The target is an addiction module antitoxin from Pseudomonadota.

Target sequence: MTLSLHWHPKAHEDRAAIMDYIGRDDPLAALELDERLEERAAALPARAELYRQGRVAGTRELVVAPNYVLVYRIRPADNLVEILRVLHARRQWP

Starting binder sequence: MLSIEEILEQIRESIPWPLSALIRALGQSPETREQVVRLVAKRIARQFPDLAPSAVEIAEEFVRRQ

Predicted starting complex, target first:
């Protein structure tokens, strides 16, 4: 294990907003999506260089579900993978 | 060596609002309780690999206490 994982506070806010939005109509789907986010994020440090370059220079994007993307960056000097945002696929980003 | 109480507290800390509220609501409903238990069990097995054989039983207790 060479890289640690950090969630930027904005990414936690994104997760909460997504769960609130989905959970109004389908609480189980919201829970399932969040578990998928955790699972994919936990595996990310081992695979951080495998996913596509992001729309913002210096970032990468990991598709978690058909409409949901983790935006992250690798900070090699800090031995860190940092998750910056969790976005719905058609949301404007940056 | 963690006790069951310490394990449950660590799980609770890893599941902040609004996820905790969804788990509580869905765990109280007979239609969704089993699915909630399975999802919590996955989280337990990931966070505590040595407990994976018992993850479902631990998840059941976690959901029951919500």
């Amino acid at each position: 294990m060479t890289l640690s994982l950090h969630w930027h506070p904005k990414a936690h806010e994104d997760r909460a907003a997504i769960m609130d939005y989905i959970g109004r109509d389908d609480p189980l789907a919201a829970l399932e999506l969040d578990e998928r986010l955790e699972e994919r994020a936990a595996a990310l440090p081992a695979r951080a260089e495998l996913y596509r370059q992001g729309r913002v220079a210096g970032t990468r994007e990991l598709v978690v579900a058909p409409n949901y993307v983790l935006v992250y960056r690798i900070r090699p000097a800090d031995n860190l993978v940092e998750i910056l945002r969790v976005l719905h696929a058609r949301r404007q980003w940056p | 060596m963690l006790s069951i109480e310490e394990i449950l507290e660590q799980i609770r800390e890893s599941i902040p609002w609004p996820l905790s509220a969804l788990i509580r609501a869905l765990g109280q409903s007979p239609e969704t309780r089993e699915q909630v238990v399975r999802l919590v069990a996955k989280r337990i097995a990931r966070q505590f690999p040595d407990l994976a054989p018992s993850a479902v039983e631990i998840a059941e207790e976690f959901v029951r206490r919500q």

All structures and effects described here are predictions from a structural model, and none has been verified by measurement.

What P53D does, basically, is leave predicted binding as it was. Neither proline nor aspartate makes lasting contact with the target from this spot in the binder's helix 4. The starting design remains the running best.

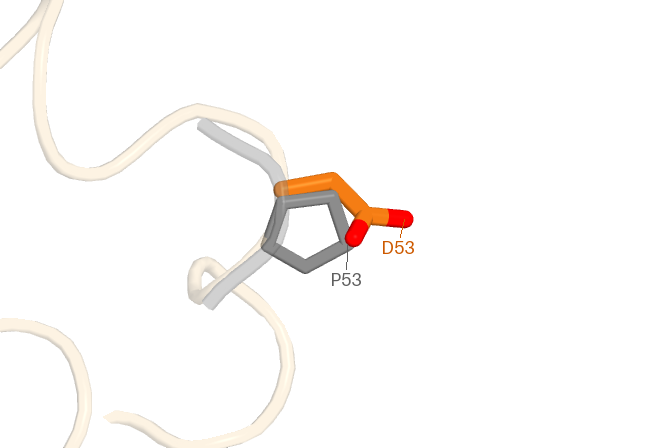
P53D, with the old side chain in gray and the new one in orange; target residues, blue in these close-ups, are too distant to be drawn. Here and below, any dashes link polar atoms that lie close in one sampled model; the description keeps to bonds found in a majority of the models.

The V36L/K42E mutant is predicted to bind less strongly than the running best. In helix 3, V36 touches target L31 and K42 forms a salt bridge with target E39. The mutant cannot be placed reliably on the target. An acid facing E39 could be repelled, but either mutation may be responsible, and both are dropped.

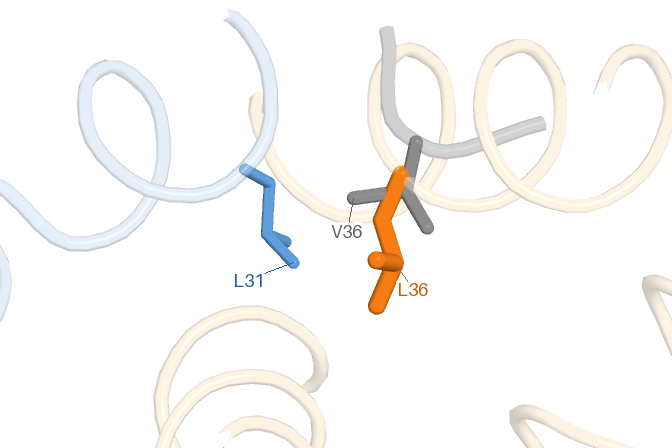
V36L beside target L31.

In the L19S/R46K mutant, the modelled interaction is weakened. L19, in helix 2, rests against target L31 and D34, while R46, in helix 3, pairs with target E35 and touches E38 and E39. Serine gives up nonpolar surface and lysine keeps the charge, but no trustworthy complex emerges to separate their effects. Neither is kept.

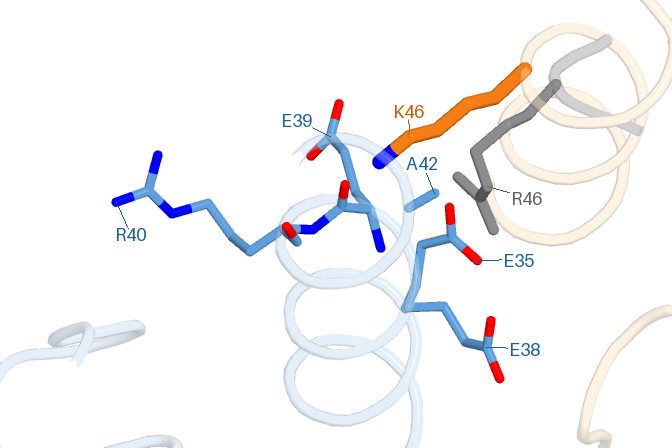
R46K, laid onto the earlier design's pose, with target E35, E38, E39 and A42.

With L19M and P53D, predicted affinity rises. The methionine keeps the leucine's contacts with target L31 and D34 and also reaches the target's own M19. Binder L22 gains target L31, while binder P18 and V36 lose target M19 and L31, respectively. Since P53D alone is neutral, the longer, flexible methionine probably explains the gain. Both mutations enter the running best.

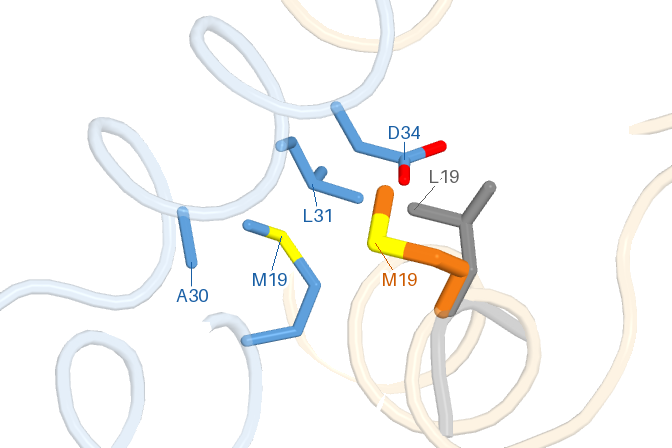
L19M among target M19, A30, L31 and D34.

Engineered into the running best, L39H loosens predicted binding. In helix 3, L39 lies against target L31, E32 and E35. Histidine loses E32, binder Q35 loses its hydrogen bond to that same residue, and binder L22 and I23 come off target L31. The polar ring seems to fit less well than leucine, which stays.

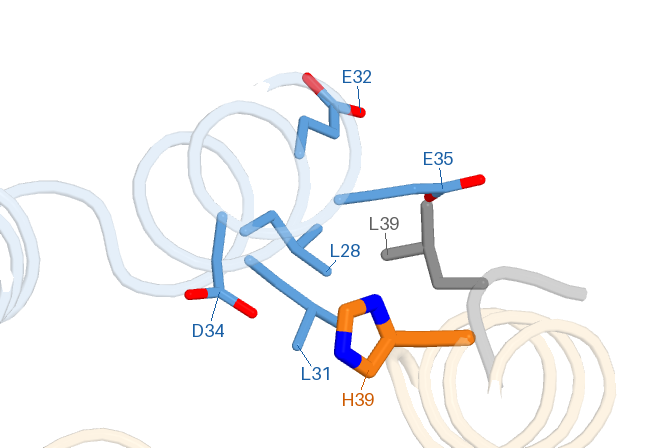
L39H with target L31, E32 and E35.

The next mutant, L39S, is classed as affinity-reducing in the model. Serine still touches target L31 and hydrogen-bonds to E35, but no longer reaches E32, and binder R43 loses its salt bridge to E35. The new hydrogen bond apparently cannot replace leucine's nonpolar bulk, so L39 is retained.

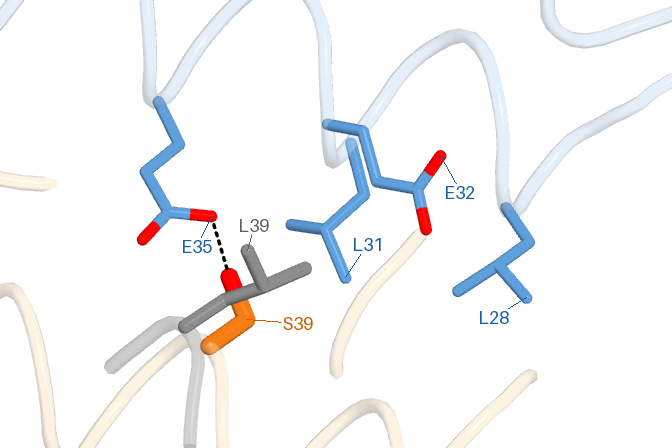
L39S with target L31, E32 and E35.

What L22Y does is boost predicted binding by a large margin. In helix 2, leucine touches target P27 and L31. Tyrosine keeps these, extends over G23 and A30, and hydrogen-bonds to the backbone of target M19. Binder W17 and P18 also settle against target D20. Glycine and alanine leave room on a helix surface, which plausibly suits a broad ring with a polar tip. This mutant becomes the running best.

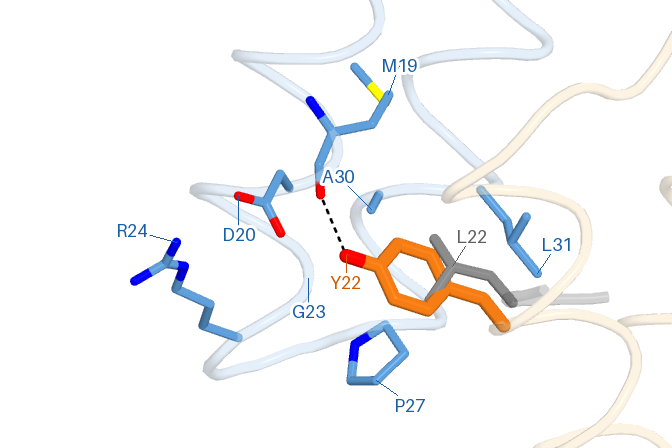
L22Y with target M19, G23, P27, A30 and L31.

The Q35E/R46E mutant is expected to bind far less strongly than the running best. In helix 3, position 35 still touches target L28, but exchanges a hydrogen bond to target E32 for a like-charge encounter. Position 46 gives up its salt bridge and puts an acid near target E35 and E39. Repulsion is plausible at both sites, though their shares are unknown. Both mutations are discarded.

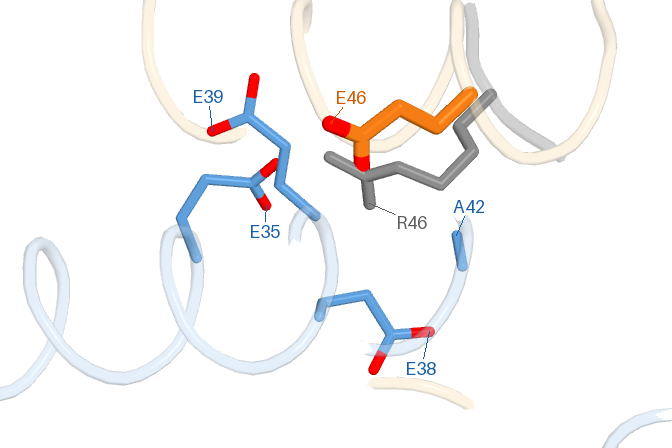
R46E facing target E35, E38 and E39.

In the Y22R/L39F mutant, the computed interaction is greatly weakened. Arginine forms a salt bridge with target D20 and a hydrogen bond to the G23 backbone, but abandons tyrosine's contacts with M19, P27, A30 and L31. Phenylalanine keeps target L31 and E35 and loses E32. The new polar bonds do not appear to offset the lost packing, but neither mutation can be blamed alone, and neither is kept.

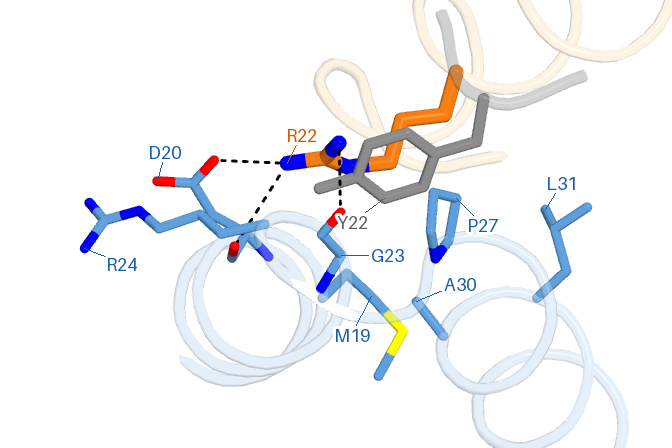
Y22R with target M19, D20, G23, P27, A30 and L31.

With R46D, predicted affinity falls. Arginine's salt bridge to target E35 and its contact with E38 give way to an acid close to E35. With the mutation tested alone, charge reversal is the likely cause. R46 stays.

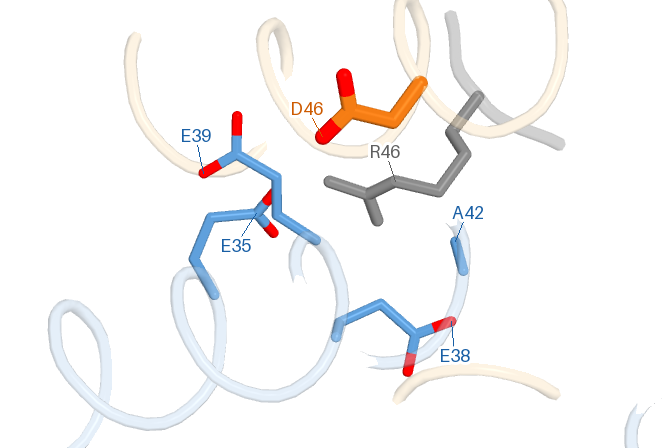
R46D facing target E35, E38 and E39.

Introduced into the running best, R43K roughly preserves predicted binding. In helix 3, arginine forms salt bridges with target D34, E35 and E38, but also sits near the positive target R15. Lysine keeps E35 and E38, loses D34 and avoids R15. These changes may cancel, suggesting that charge matters more here than shape. The running best keeps R43.

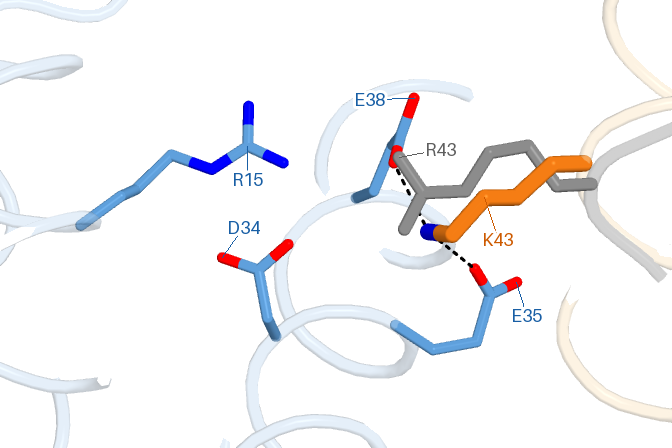
R43K among target R15, D34, E35 and E38.

For L26Y, the predicted classification is affinity-reducing. Either side chain lies against target P27 and L28 from helix 2, and in the mutant binder T32 also touches L28. The contacts do not explain the decline. L26 is retained.

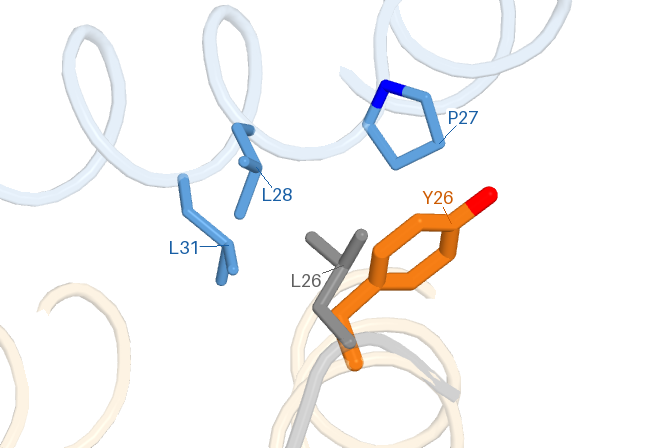
L26Y beside target P27, L28 and L31.

What Y22N does is sharply reduce predicted binding. Asparagine touches only target P27, giving up G23, A30, L31 and the backbone hydrogen bond to target M19. Binder M19 also loses target D34. A short amide seems unable to cover the surface that the ring spans, and Y22 stays.

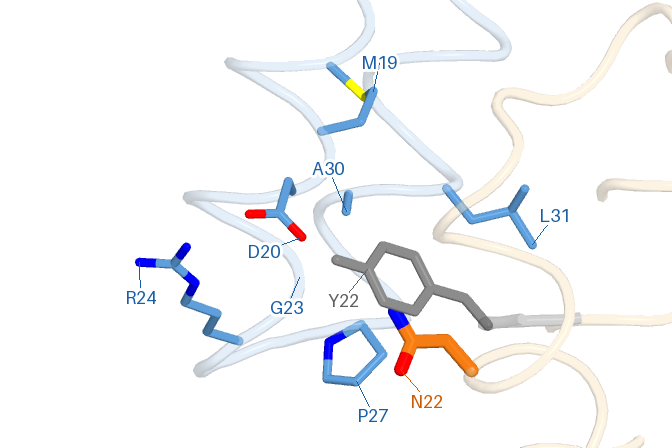
Y22N with target M19, G23, P27, A30 and L31.

The P18K mutant binds less strongly than the running best in the model. In helix 2, proline nestles against target A16, M19 and D20. Lysine gains a salt bridge to D20 but leaves A16 and M19, and binder W17 loses D20. The compact nonpolar contact appears to be worth more than the charge pair, so P18 remains.

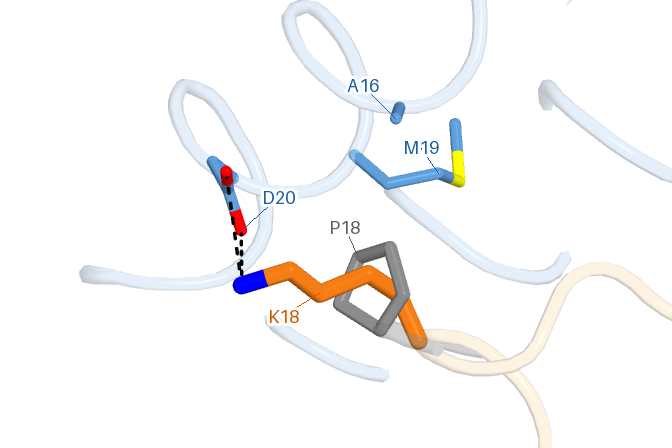
P18K beside target A16, M19 and D20.

In the R43E mutant, the predicted interaction is much weaker. The salt bridges to target D34, E35 and E38 vanish, and the glutamate sits close to E35 and E38. Given that lysine is tolerated, this points to a need for positive charge. The mutation is dropped.

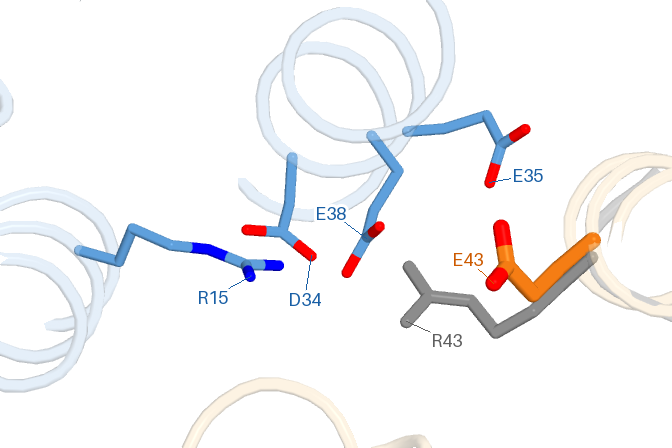
R43E among target R15, D34, E35 and E38.

With L39K, computed affinity falls steeply. Lysine still touches target L31 and E32 and forms salt bridges with E32 and E35. However, binder R43 and R46 lose their bridges to E35, and binder Q35 loses its hydrogen bond to E32. Lysine may compete with its neighbors while bringing charge against nonpolar L31. L39 stays.

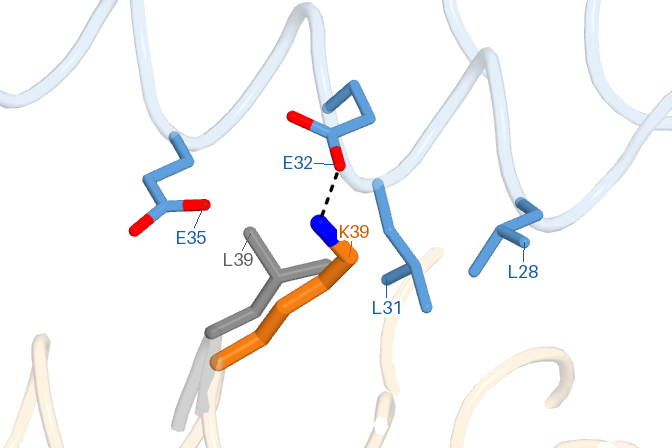
L39K with target L28, L31, E32 and E35.

Built into the running best, Y22Q and R46L greatly loosen predicted binding. Glutamine, like asparagine, touches only target P27. Leucine lies against target E38 and A42 but cannot form a salt bridge with E35. Both losses could contribute, and the pair is discarded.

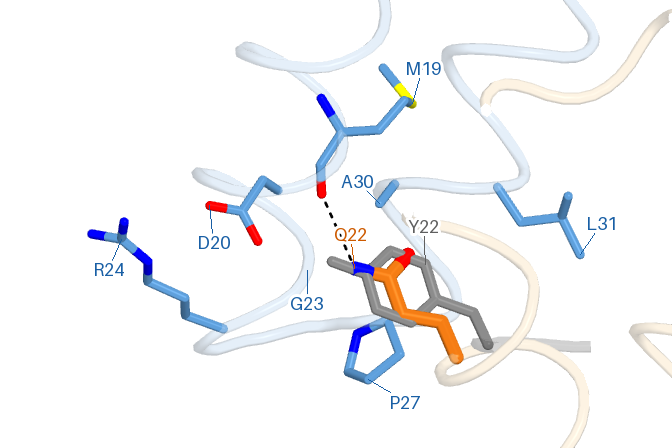
Y22Q with target M19, G23, P27, A30 and L31.

The Y22L/R46S mutant is classed as strongly affinity-reducing in the model. It yields no dependable complex, so new contacts cannot be read. It undoes the favorable tyrosine substitution and removes the charge facing target E35, although the serine's own effect is not isolated. The running best is unchanged.

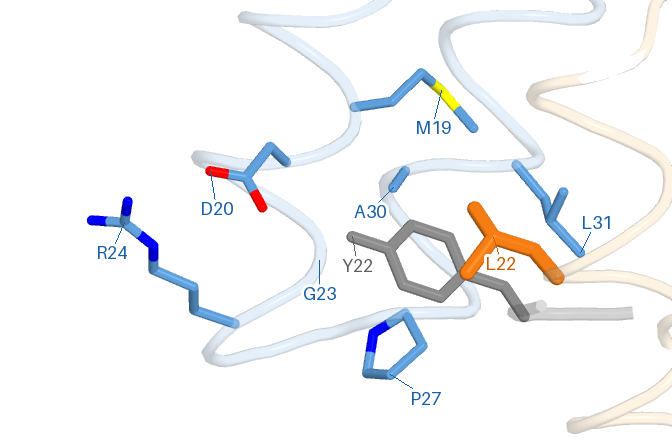
Y22L with target M19, G23, P27, A30 and L31.

What I23V does, basically, is improve predicted binding. In helix 2, valine touches target L31 just as isoleucine does, and binder R43 loses its salt bridge to target E38. These contacts offer no clear reason for the gain. The mutation is carried forward.

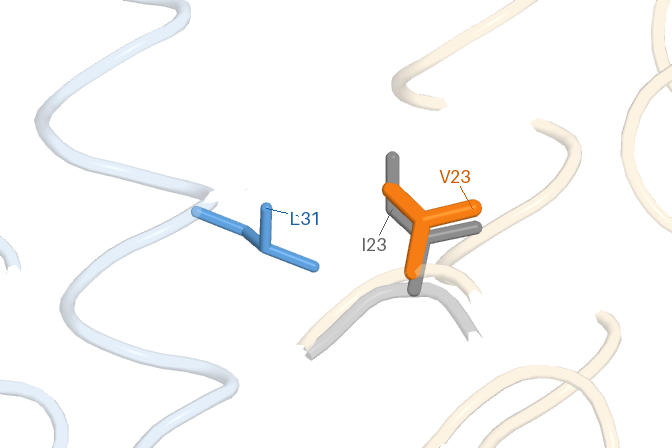
I23V beside target L31.

The overall best design carries L19M, L22Y, I23V and P53D. It is predicted to bind far better than the starting design, and its interface is modelled with confidence.

Final binder sequence: MLSIEEILEQIRESIPWPMSAYVRALGQSPETREQVVRLVAKRIARQFPDLADSAVEIAEEFVRRQ

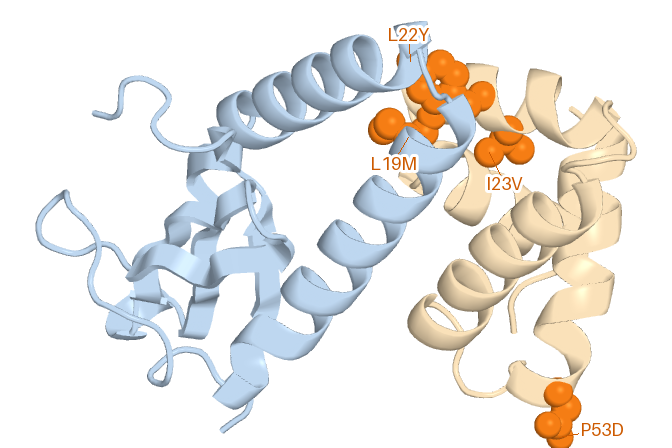
The final complex, with the target in pale blue, the binder in pale orange and the side chains that differ from the start as orange spheres.

Against this target, the predictions favor nonpolar coverage around target L31, with positive charge alongside it. In the binder's helix 2, they favor tyrosine at 22, spanning target G23, P27, A30 and L31 and hydrogen-bonding to the target M19 backbone. Around it they prefer proline at 18, methionine at 19, valine at 23 and leucine at 26. In helix 3, they favor leucine at 39 against target L31, arginine or lysine at 43, and arginine at 46, these last positions facing the target's acidic stretch from D34 to E39.

The predictions disfavor acids at binder positions 43 and 46, a small polar side chain at 22, tyrosine at 26, and polar or charged replacements for L39. They also disfavor giving up close packing for a new salt bridge, as lysine does at binder position 18.